# Reshaping a nanobody against a DUF1476 domain

A phenylalanine sat among glutamates, lysines and arginines on a helical face of the target, a DUF1476 domain-containing protein from Pseudomonadota. The binder was a 122-residue nanobody.

Target sequence: MTTFDEREQAFENKFKHDEELQFRIFARRAKLIGLWAAGHLGLDGEDAAGYARQIVDVDFAEPGHRDILRRIHEDFQAKGVDISEHRIEKEMEILLEEARRQIYES

Starting nanobody: QVQLQESGGGLVQAGGSLRLSCAVSGSGVYFYILDWYRQAPGKQRELVASLIGNRLAKYADSVKGRFTITRDNAKNTVYLQMNSLKPEDTAVYYCHASAFDVDDLDDKDHYWGQGTQVTVSS

Computed backbone of the complex, before any changes:
């Protein structure tokens, strides 16, 4: 039943779906680490949500996790939160697995 | 509301160049795929170029090496630089975006511009 054009569209849709899934997972991780960091910065409610969105925006601008790691650590230092880049990176590793679980359950 | 507006189309001699722009406006979404499509009269719409995750560019074989997709995040604008234009590049060019809601990363939508005509004369 599939025509040539329908097969081509299905293939393009699958490629875009796979790339979309990867971006959703990374964006979810950025949101999760942003909320975690907001808690350590003493933020709650809409302020915490706003901070997490800023972290997602930073991650969206550059590939990888380096920029959000640096941004969170700088914010921690500015507020006197004594949490190292290493600890932040470990939390990001944990939250990557949680992000995968959340995206696959949706 | 999200809105895409194309500009930069027109009439150009074969071998010439044009740069298309797609101004992206609106809030509440993250744009993760930005595309250019084209449709010539009597033909199916075809993908020309994609910018995925603001870094990975992909091109149709018919335009590879001649067209370049880029994004200026500060201006929230997507460009298609078209060089070495040929009569077969004549088409209406459409900007397209795939986006997620900023508050619900499972809620995605698609947005289309209205198109801009490109005509390449011999």
């Amino acid at each position: 039943m599939t025509t040539f054009d329908e097969r081509e569209q299905a293939f393009e849709n699958k490629f875009k779906h796979d790339e979309e899934l990867q971006f959703r997972i990374f964006a979810r991780r950025a949101k999760l680490i942003g909320l975690w960091a907001a808690g350590h910065l003493g933020l709650d409610g809409e302020d915490a949500a706003g901070y997490a969105r800023q972290i997602v925006d930073v991650d969206f601008a550059e590939p990888g996790h380096r920029d959000i790691l640096r941004r969170i650590h700088e914010d921690f230092q500015a507020k006197g939160v004594d949490i190292s880049e290493h600890r932040i990176e470990k939390e990001m590793e944990i939250l990557l697995e949680e992000a995968r679980r959340q995206i696959y359950e949706s | 509301q999200v809105q895409l507006q194309e500009s930069g189309g027109g009439l150009v001699q074969a071998g010439g160049s044009l740069r298309l722009s797609c101004a992206v406006s609106g809030s509440g979404v993250y744009f993760y795929i930005l595309d250019w499509y084209r449709q010539a009269p009597g033909k199916q719409r075809e993908l020309v170029a994609s910018l995925i995750g603001n870094r990975l560019a992909k091109y149709a074989d018919s335009v590879k090496g001649r067209f370049t997709i880029t994004r200026d995040n500060a201006k929230n604008t997507v460009y298609l630089q078209m060089n070495s234009l040929k009569p077969e590049d004549t088409a209406v060019y459409y900007c397209h975006a795939s986006a997620f809601d900023v508050d619900d990363l499972d809620d995605k939508d698609h947005y289309w511009g209205q198109g801009t005509q490109v005509t390449v004369s011999s």

All structures and outcomes here were computed by a prediction model, not measured, and real binding may differ. Numbering runs sequentially along each chain rather than by an antibody scheme. Residues belong to the binder unless marked as the target's. Each variant was built on the working design, the best found up to that point.

## 1. Positions 35 and 106

Aspartate 35 in CDR1 was changed to isoleucine and aspartate 106 in CDR3 to tryptophan. Neither had assignable contacts, since the starting nanobody could not be placed reliably on the target. The predicted consequence for binding was impairment. The variant also lacked a reliable placement, leaving the decline unexplained, and was dropped.

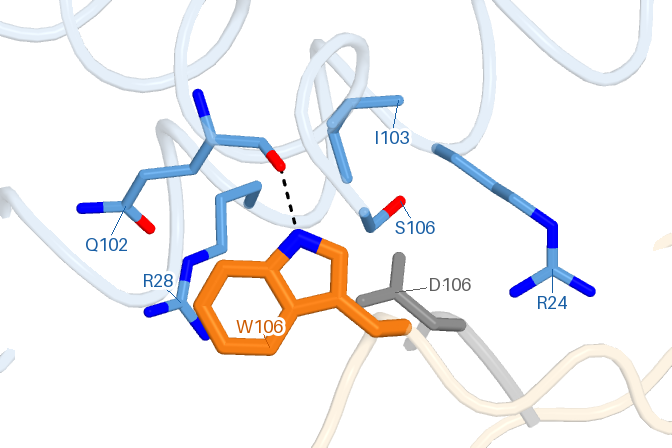
Aspartate 106 (gray) to tryptophan (orange), with target residues including Arg24, Arg28 and Ser106 in blue. Throughout, dashed lines are the polar contacts of just the one model drawn; the description keeps to bonds found in a majority of the models.

## 2. Positions 53, 100 and 108

Carrying glycine 53 to threonine in CDR2, with phenylalanine 100 to arginine and lysine 108 to tyrosine in CDR3, the binder was predicted to bind worse than the working design. Its position stayed too uncertain to suggest a cause, and it was discarded.

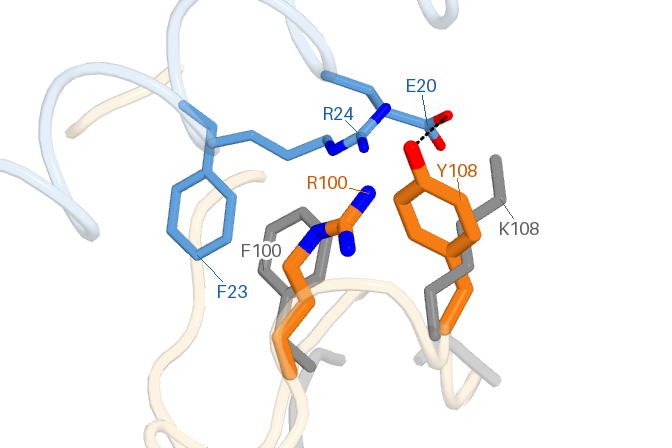
Phenylalanine 100 to arginine and lysine 108 to tyrosine, with target Glu20, Phe23 and Arg24.

## 3. Positions 30 and 58

With tyrosine 30 to tryptophan in CDR1 and lysine 58 to tryptophan in CDR2, modelled binding held. The larger side chains produced no definite interface, and the starting sequence stayed.

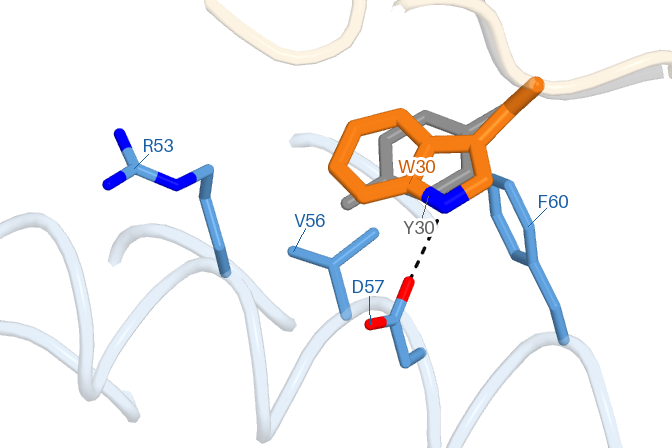
Tyrosine 30 to tryptophan, with target Arg53, Val56, Asp57 and Phe60.

## 4. Positions 35, 54 and 100

Each loop received one substitution: aspartate 35 to glutamate, asparagine 54 to glycine and phenylalanine 100 to tyrosine. In predicted binding, this variant was essentially unchanged. Its contacts remained unresolved, and it was not kept.

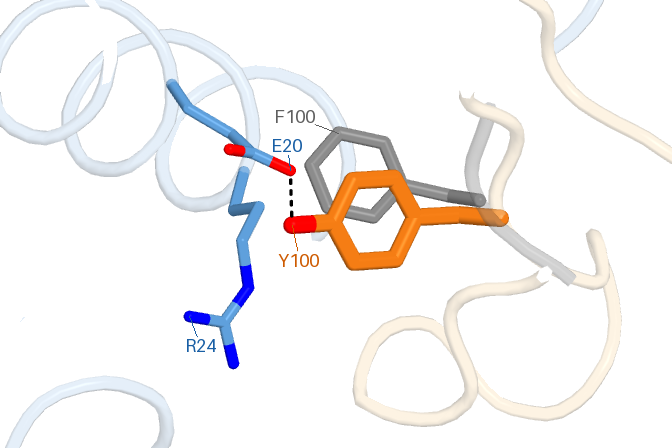
Phenylalanine 100 to tyrosine, with target Glu20 and Arg24.

## 5. Positions 30 and 32

The CDR1 variant with tyrosine 30 to valine and tyrosine 32 to phenylalanine was expected to bind more avidly than the working design, and replaced it.

A definite interface now appeared. Val30 lay against target Phe23 and Val56, while Phe32 met target Glu19, Glu20 and Phe23. Nonpolar side chains plausibly suited the surroundings of the target's ring, although neither substitution was tested alone.

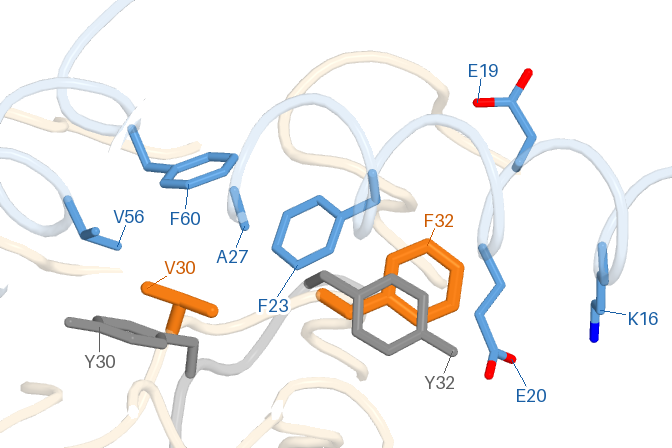
Tyrosine 30 to valine and tyrosine 32 to phenylalanine, with target residues including Glu19, Glu20, Phe23 and Val56.

## 6. Position 53

Glycine 53 in CDR2, which grazed target Phe23, was changed to serine. What followed for computed binding was enhancement, and the serine was kept.

Ser53 brushed target Glu19 as well as Phe23. Such faint contacts explained little, though replacing a flexible glycine may have steadied the loop.

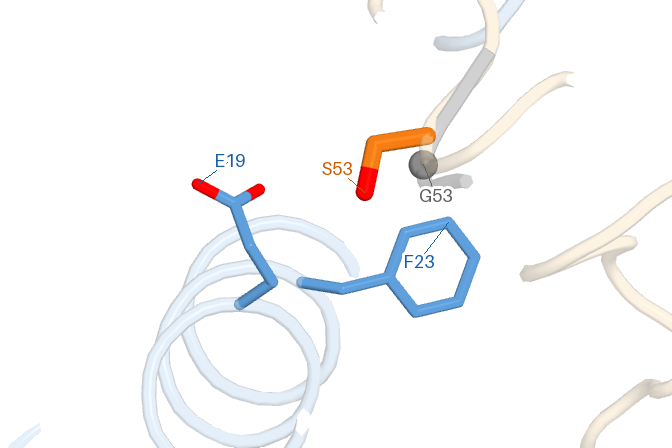
Glycine 53 to serine, with target Glu19 and Phe23.

## 7. Positions 53, 102 and 108

This variant combined serine 53 to threonine, valine 102 to alanine and lysine 108 to leucine. Ser53 had only its faint contacts, whereas in CDR3 Val102 rested on target Arg53 and Val56, and Lys108 formed a salt bridge with target Glu20. Carrying all three, the binder was predicted to bind worse and was set aside.

Thr53 settled against target Phe23, and Asp104 gained a backbone hydrogen bond to target Arg28. However, Ala102 scarcely reached target Arg53, and Leu108 could form no salt bridge. These losses probably outweighed the gains.

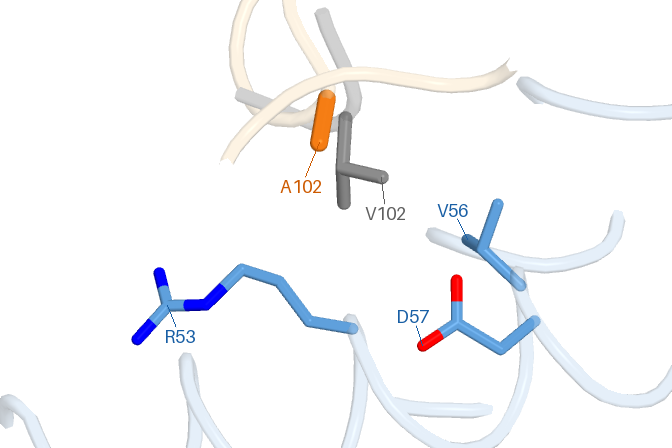
Valine 102 to alanine, with target Arg53, Val56 and Asp57.

## 8. Positions 32, 55 and 105

The substitutions were phenylalanine 32 to leucine, arginine 55 to tyrosine and leucine 105 to isoleucine. Phe32 had covered target Glu19, Glu20 and Phe23, and Arg55 in CDR2 had formed a salt bridge with target Glu19. Leu105 in CDR3 had lain on target Ala27 and Arg28, with a backbone hydrogen bond to target Arg24. Modelled binding worsened sharply.

The variant no longer docked reliably and was rejected. Losing the ring, the charge or leucine's shape could each have contributed.

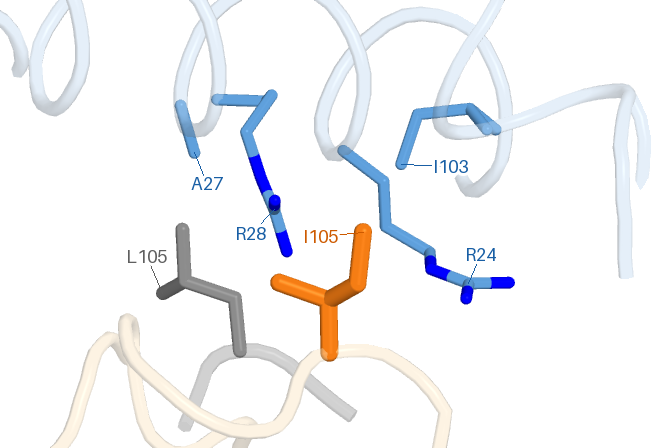
Leucine 105 to isoleucine, with target Arg24, Ala27, Arg28 and Ile103.

## 9. Positions 31 and 103

Phenylalanine 31 in CDR1, which skimmed target Phe23, was changed to lysine, as was aspartate 103 in CDR3, which formed a salt bridge with target Arg53. In predicted binding, the variant was severely impaired, and it was dropped.

No dependable interface remained. Lys103 may have repelled the target's arginine, or Lys31 may have placed an unwelcome charge beside the target's ring.

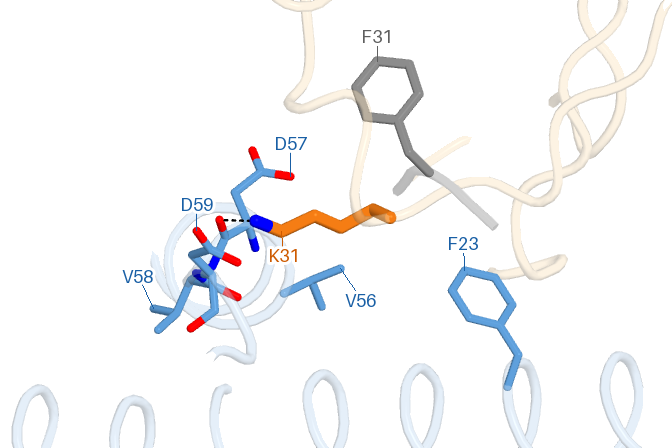
Phenylalanine 31 to lysine, with target residues including Phe23, Val56 and Asp57.

## 10. Positions 55, 105 and 106

Arginine 55 to isoleucine and leucine 105 to tyrosine accompanied aspartate 106 to glycine. Arg55 and Leu105 had the contacts described for variant 8, while Asp106 made a salt bridge with target Arg24 and a hydrogen bond to target Ser106. The variant was expected to bind far less avidly than the working design.

Its placement became uncertain, and it was discarded. Removing two salt bridges while enlarging a packed side chain was a plausible cause.

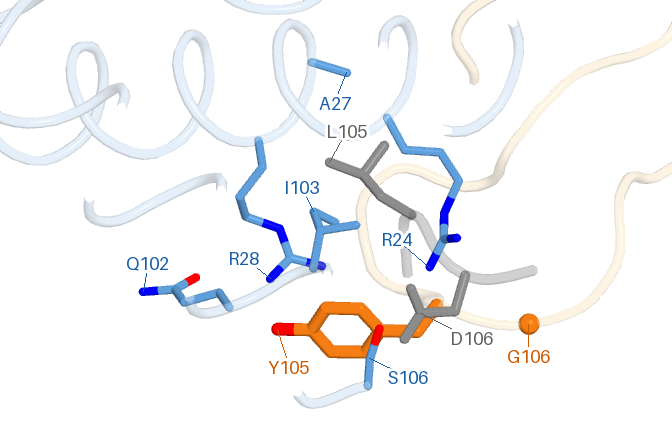
Leucine 105 to tyrosine and aspartate 106 to glycine, laid onto the earlier design's pose, with target residues including Arg24, Ala27, Arg28 and Ser106.

## 11. Positions 56, 102 and 106

The binder was changed by leucine 56 to isoleucine, valine 102 to isoleucine and aspartate 106 to asparagine. Leu56 in CDR2 had touched target Phe15 and Glu19, Val102 target Arg53 and Val56, and Asp106 target Arg24 and Ser106. The predicted result was enhanced binding, and all three were carried forward.

Both isoleucines kept their predecessors' partners. Asn106 hydrogen-bonded to target Arg24 and Ser106, giving up the salt bridge, and Asp104 gained a backbone hydrogen bond to target Arg28. Fuller packing at 102 may have helped, consistent with the decline when alanine stood there.

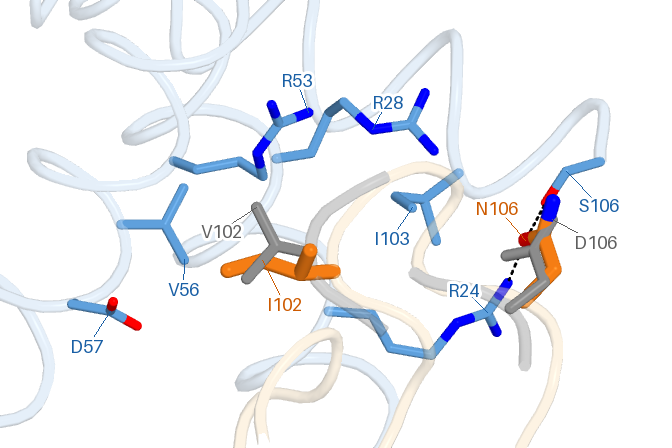
Valine 102 to isoleucine and aspartate 106 to asparagine, with target residues including Arg24, Arg53, Val56 and Ser106.

## 12. Positions 103 and 106

Aspartate 103 to serine was paired with asparagine 106 to arginine. Asp103 had a salt bridge with target Arg53 and a backbone hydrogen bond to target Lys31, while Asn106 bonded to target Arg24 and Ser106. Carrying both substitutions, the binder was predicted to bind like the working design, which stayed.

Ser103 retained only the backbone bond, and Arg106 leaned on target Ser106, near the like charge of target Arg28. The salt bridge at 103 thus seemed dispensable, suggesting that its loss alone did not explain variant 9.

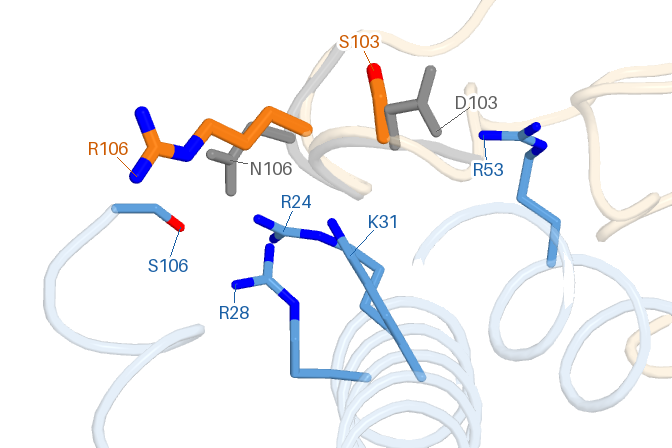
Aspartate 103 to serine and asparagine 106 to arginine, with target residues including Arg28, Lys31, Arg53 and Ser106.

## 13. Positions 31, 33, 100 and 101

The substitutions were phenylalanine 31 to isoleucine, isoleucine 33 to threonine, phenylalanine 100 to tyrosine and aspartate 101 to leucine. Phe31 had grazed target Phe23, Phe100 had lain across target Glu20, Phe23 and Arg24, and the others lacked lasting contacts. Computed binding improved, and all four were kept.

Tyr100 preserved the packing and added a hydrogen bond to target Glu20. Ile31 and Thr33 lightly touched target Phe23 and Lys16, respectively, while Leu101 found no regular partner. Phe32 now also reached target Lys16, and Ile102 gained a backbone hydrogen bond to target Lys31. The tyrosine hydroxyl may have contributed, but it had brought no evident gain in variant 4, perhaps because it needed an established interface.

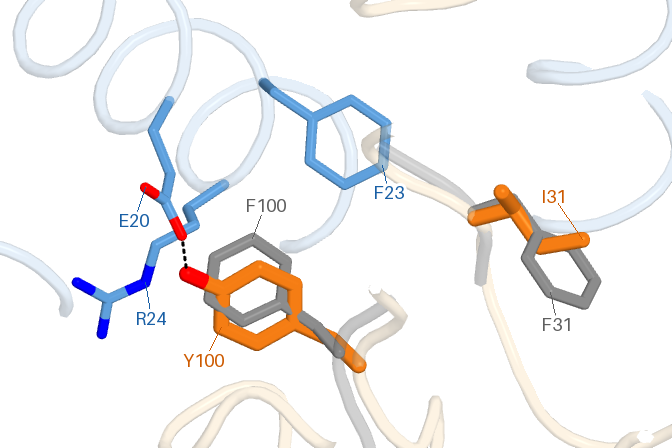
Phenylalanine 100 to tyrosine and phenylalanine 31 to isoleucine, with target Glu20, Phe23 and Arg24.

## 14. Positions 29 and 108

Valine 29 in CDR1, which brushed target Asp57, was changed to alanine, and lysine 108, which paired with target Glu20, to arginine. In predicted binding, the variant was about unchanged, and it was not adopted.

Both new residues kept those contacts, although Lys58 left target Phe15. Either positive side chain apparently served the salt bridge.

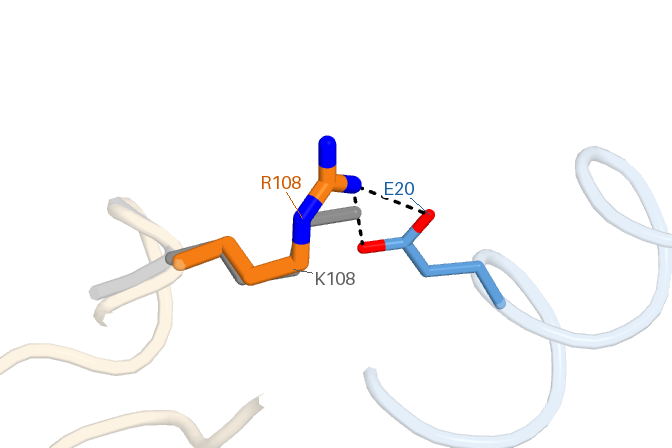
Lysine 108 to arginine, with target Glu20.

## 15. Positions 32 and 105

Phenylalanine 32, resting on target Lys16, Glu19, Glu20 and Phe23, was changed to tyrosine. Leucine 105, against target Ala27, Arg28 and Lys31, was changed to phenylalanine. The variant was expected to bind less avidly than the working design and was rejected.

Tyr32 and Ser53 hydrogen-bonded to target Glu19, and Phe105 added a backbone bond to target Arg24. Yet Tyr32 lost target Lys16, Ile56 lost target Phe15 and Glu19, and Lys58 also left target Phe15. The new bonds probably failed to repay the lost packing.

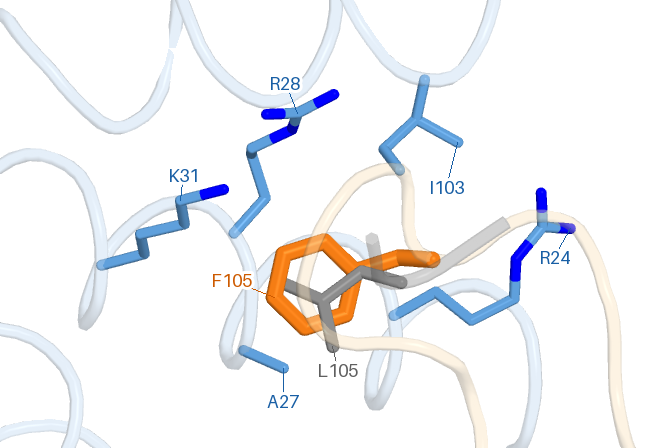
Leucine 105 to phenylalanine, with target residues including Arg24, Ala27, Arg28 and Lys31.

## 16. Positions 104 and 109

In CDR3, aspartate 104 was changed to asparagine and aspartate 109 to proline. Asp104 had a backbone hydrogen bond to target Arg28, and Asp109 had no persistent contact. What followed for predicted binding was enhancement, and both were kept.

Asn104 only grazed target Lys31, Pro109 found no steady partner, and Lys108 kept its salt bridge but lost its packing against target Glu20. The contacts did not explain the gain, although proline may have stiffened the loop.

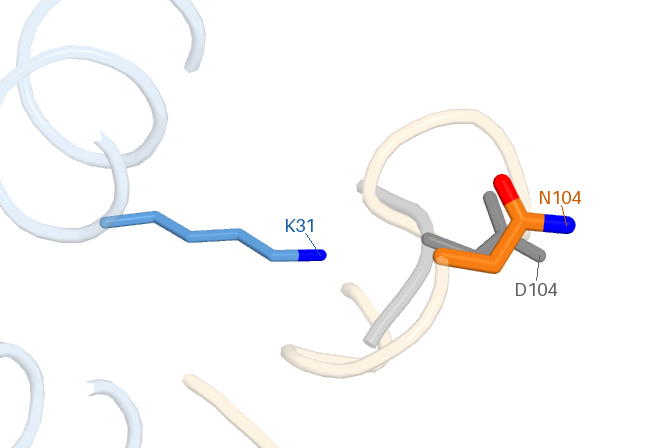
Aspartate 104 to asparagine, with target Lys31.

## The resulting design

Variant 16 was the best overall, with a confidently modelled interface and far better predicted binding than the starting nanobody.

Final nanobody: QVQLQESGGGLVQAGGSLRLSCAVSGSGVVIFTLDWYRQAPGKQRELVASLISNRIAKYADSVKGRFTITRDNAKNTVYLQMNSLKPEDTAVYYCHASAYLIDNLNDKPHYWGQGTQVTVSS

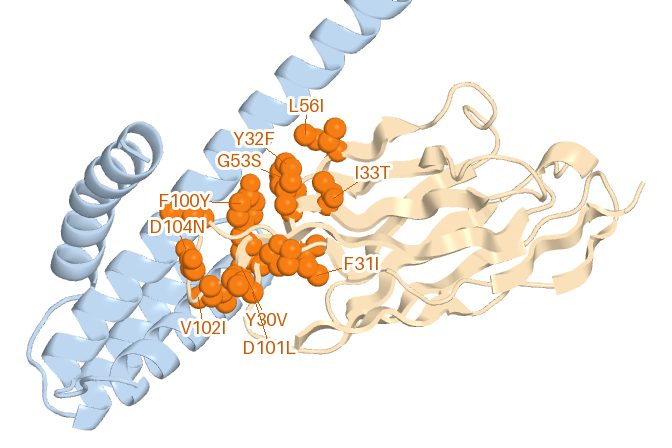
The final complex, with the target pale blue, the binder pale orange and side chains differing from the start as orange spheres.

The predictions favored nonpolar packing around target Phe23, supplied by a compact Val30 and the rings of Phe32 and Tyr100, the latter also hydrogen-bonding to target Glu20. On one side, Ile52 met target Lys16, while Ile56 and Lys58 covered target Phe15. On the other, aliphatic Ile102 lay against target Arg53 and Val56, and Leu105 against target Ala27, Arg28 and Lys31. Arg55, Lys108 and Asp103 complemented the charges of target Glu19, Glu20 and Arg53, respectively, though the last pairing appeared optional.

The predictions disfavored variants that replaced Phe32 or Leu105, shrank residue 102, removed the positive charge at 55 or 108, or put lysine at 31 and 103. Those substitutions came in combinations, so individual blame remained uncertain. Overall, the models preferred a binder with aromatic and aliphatic side chains fitted along the helices and positive charges facing the two glutamates.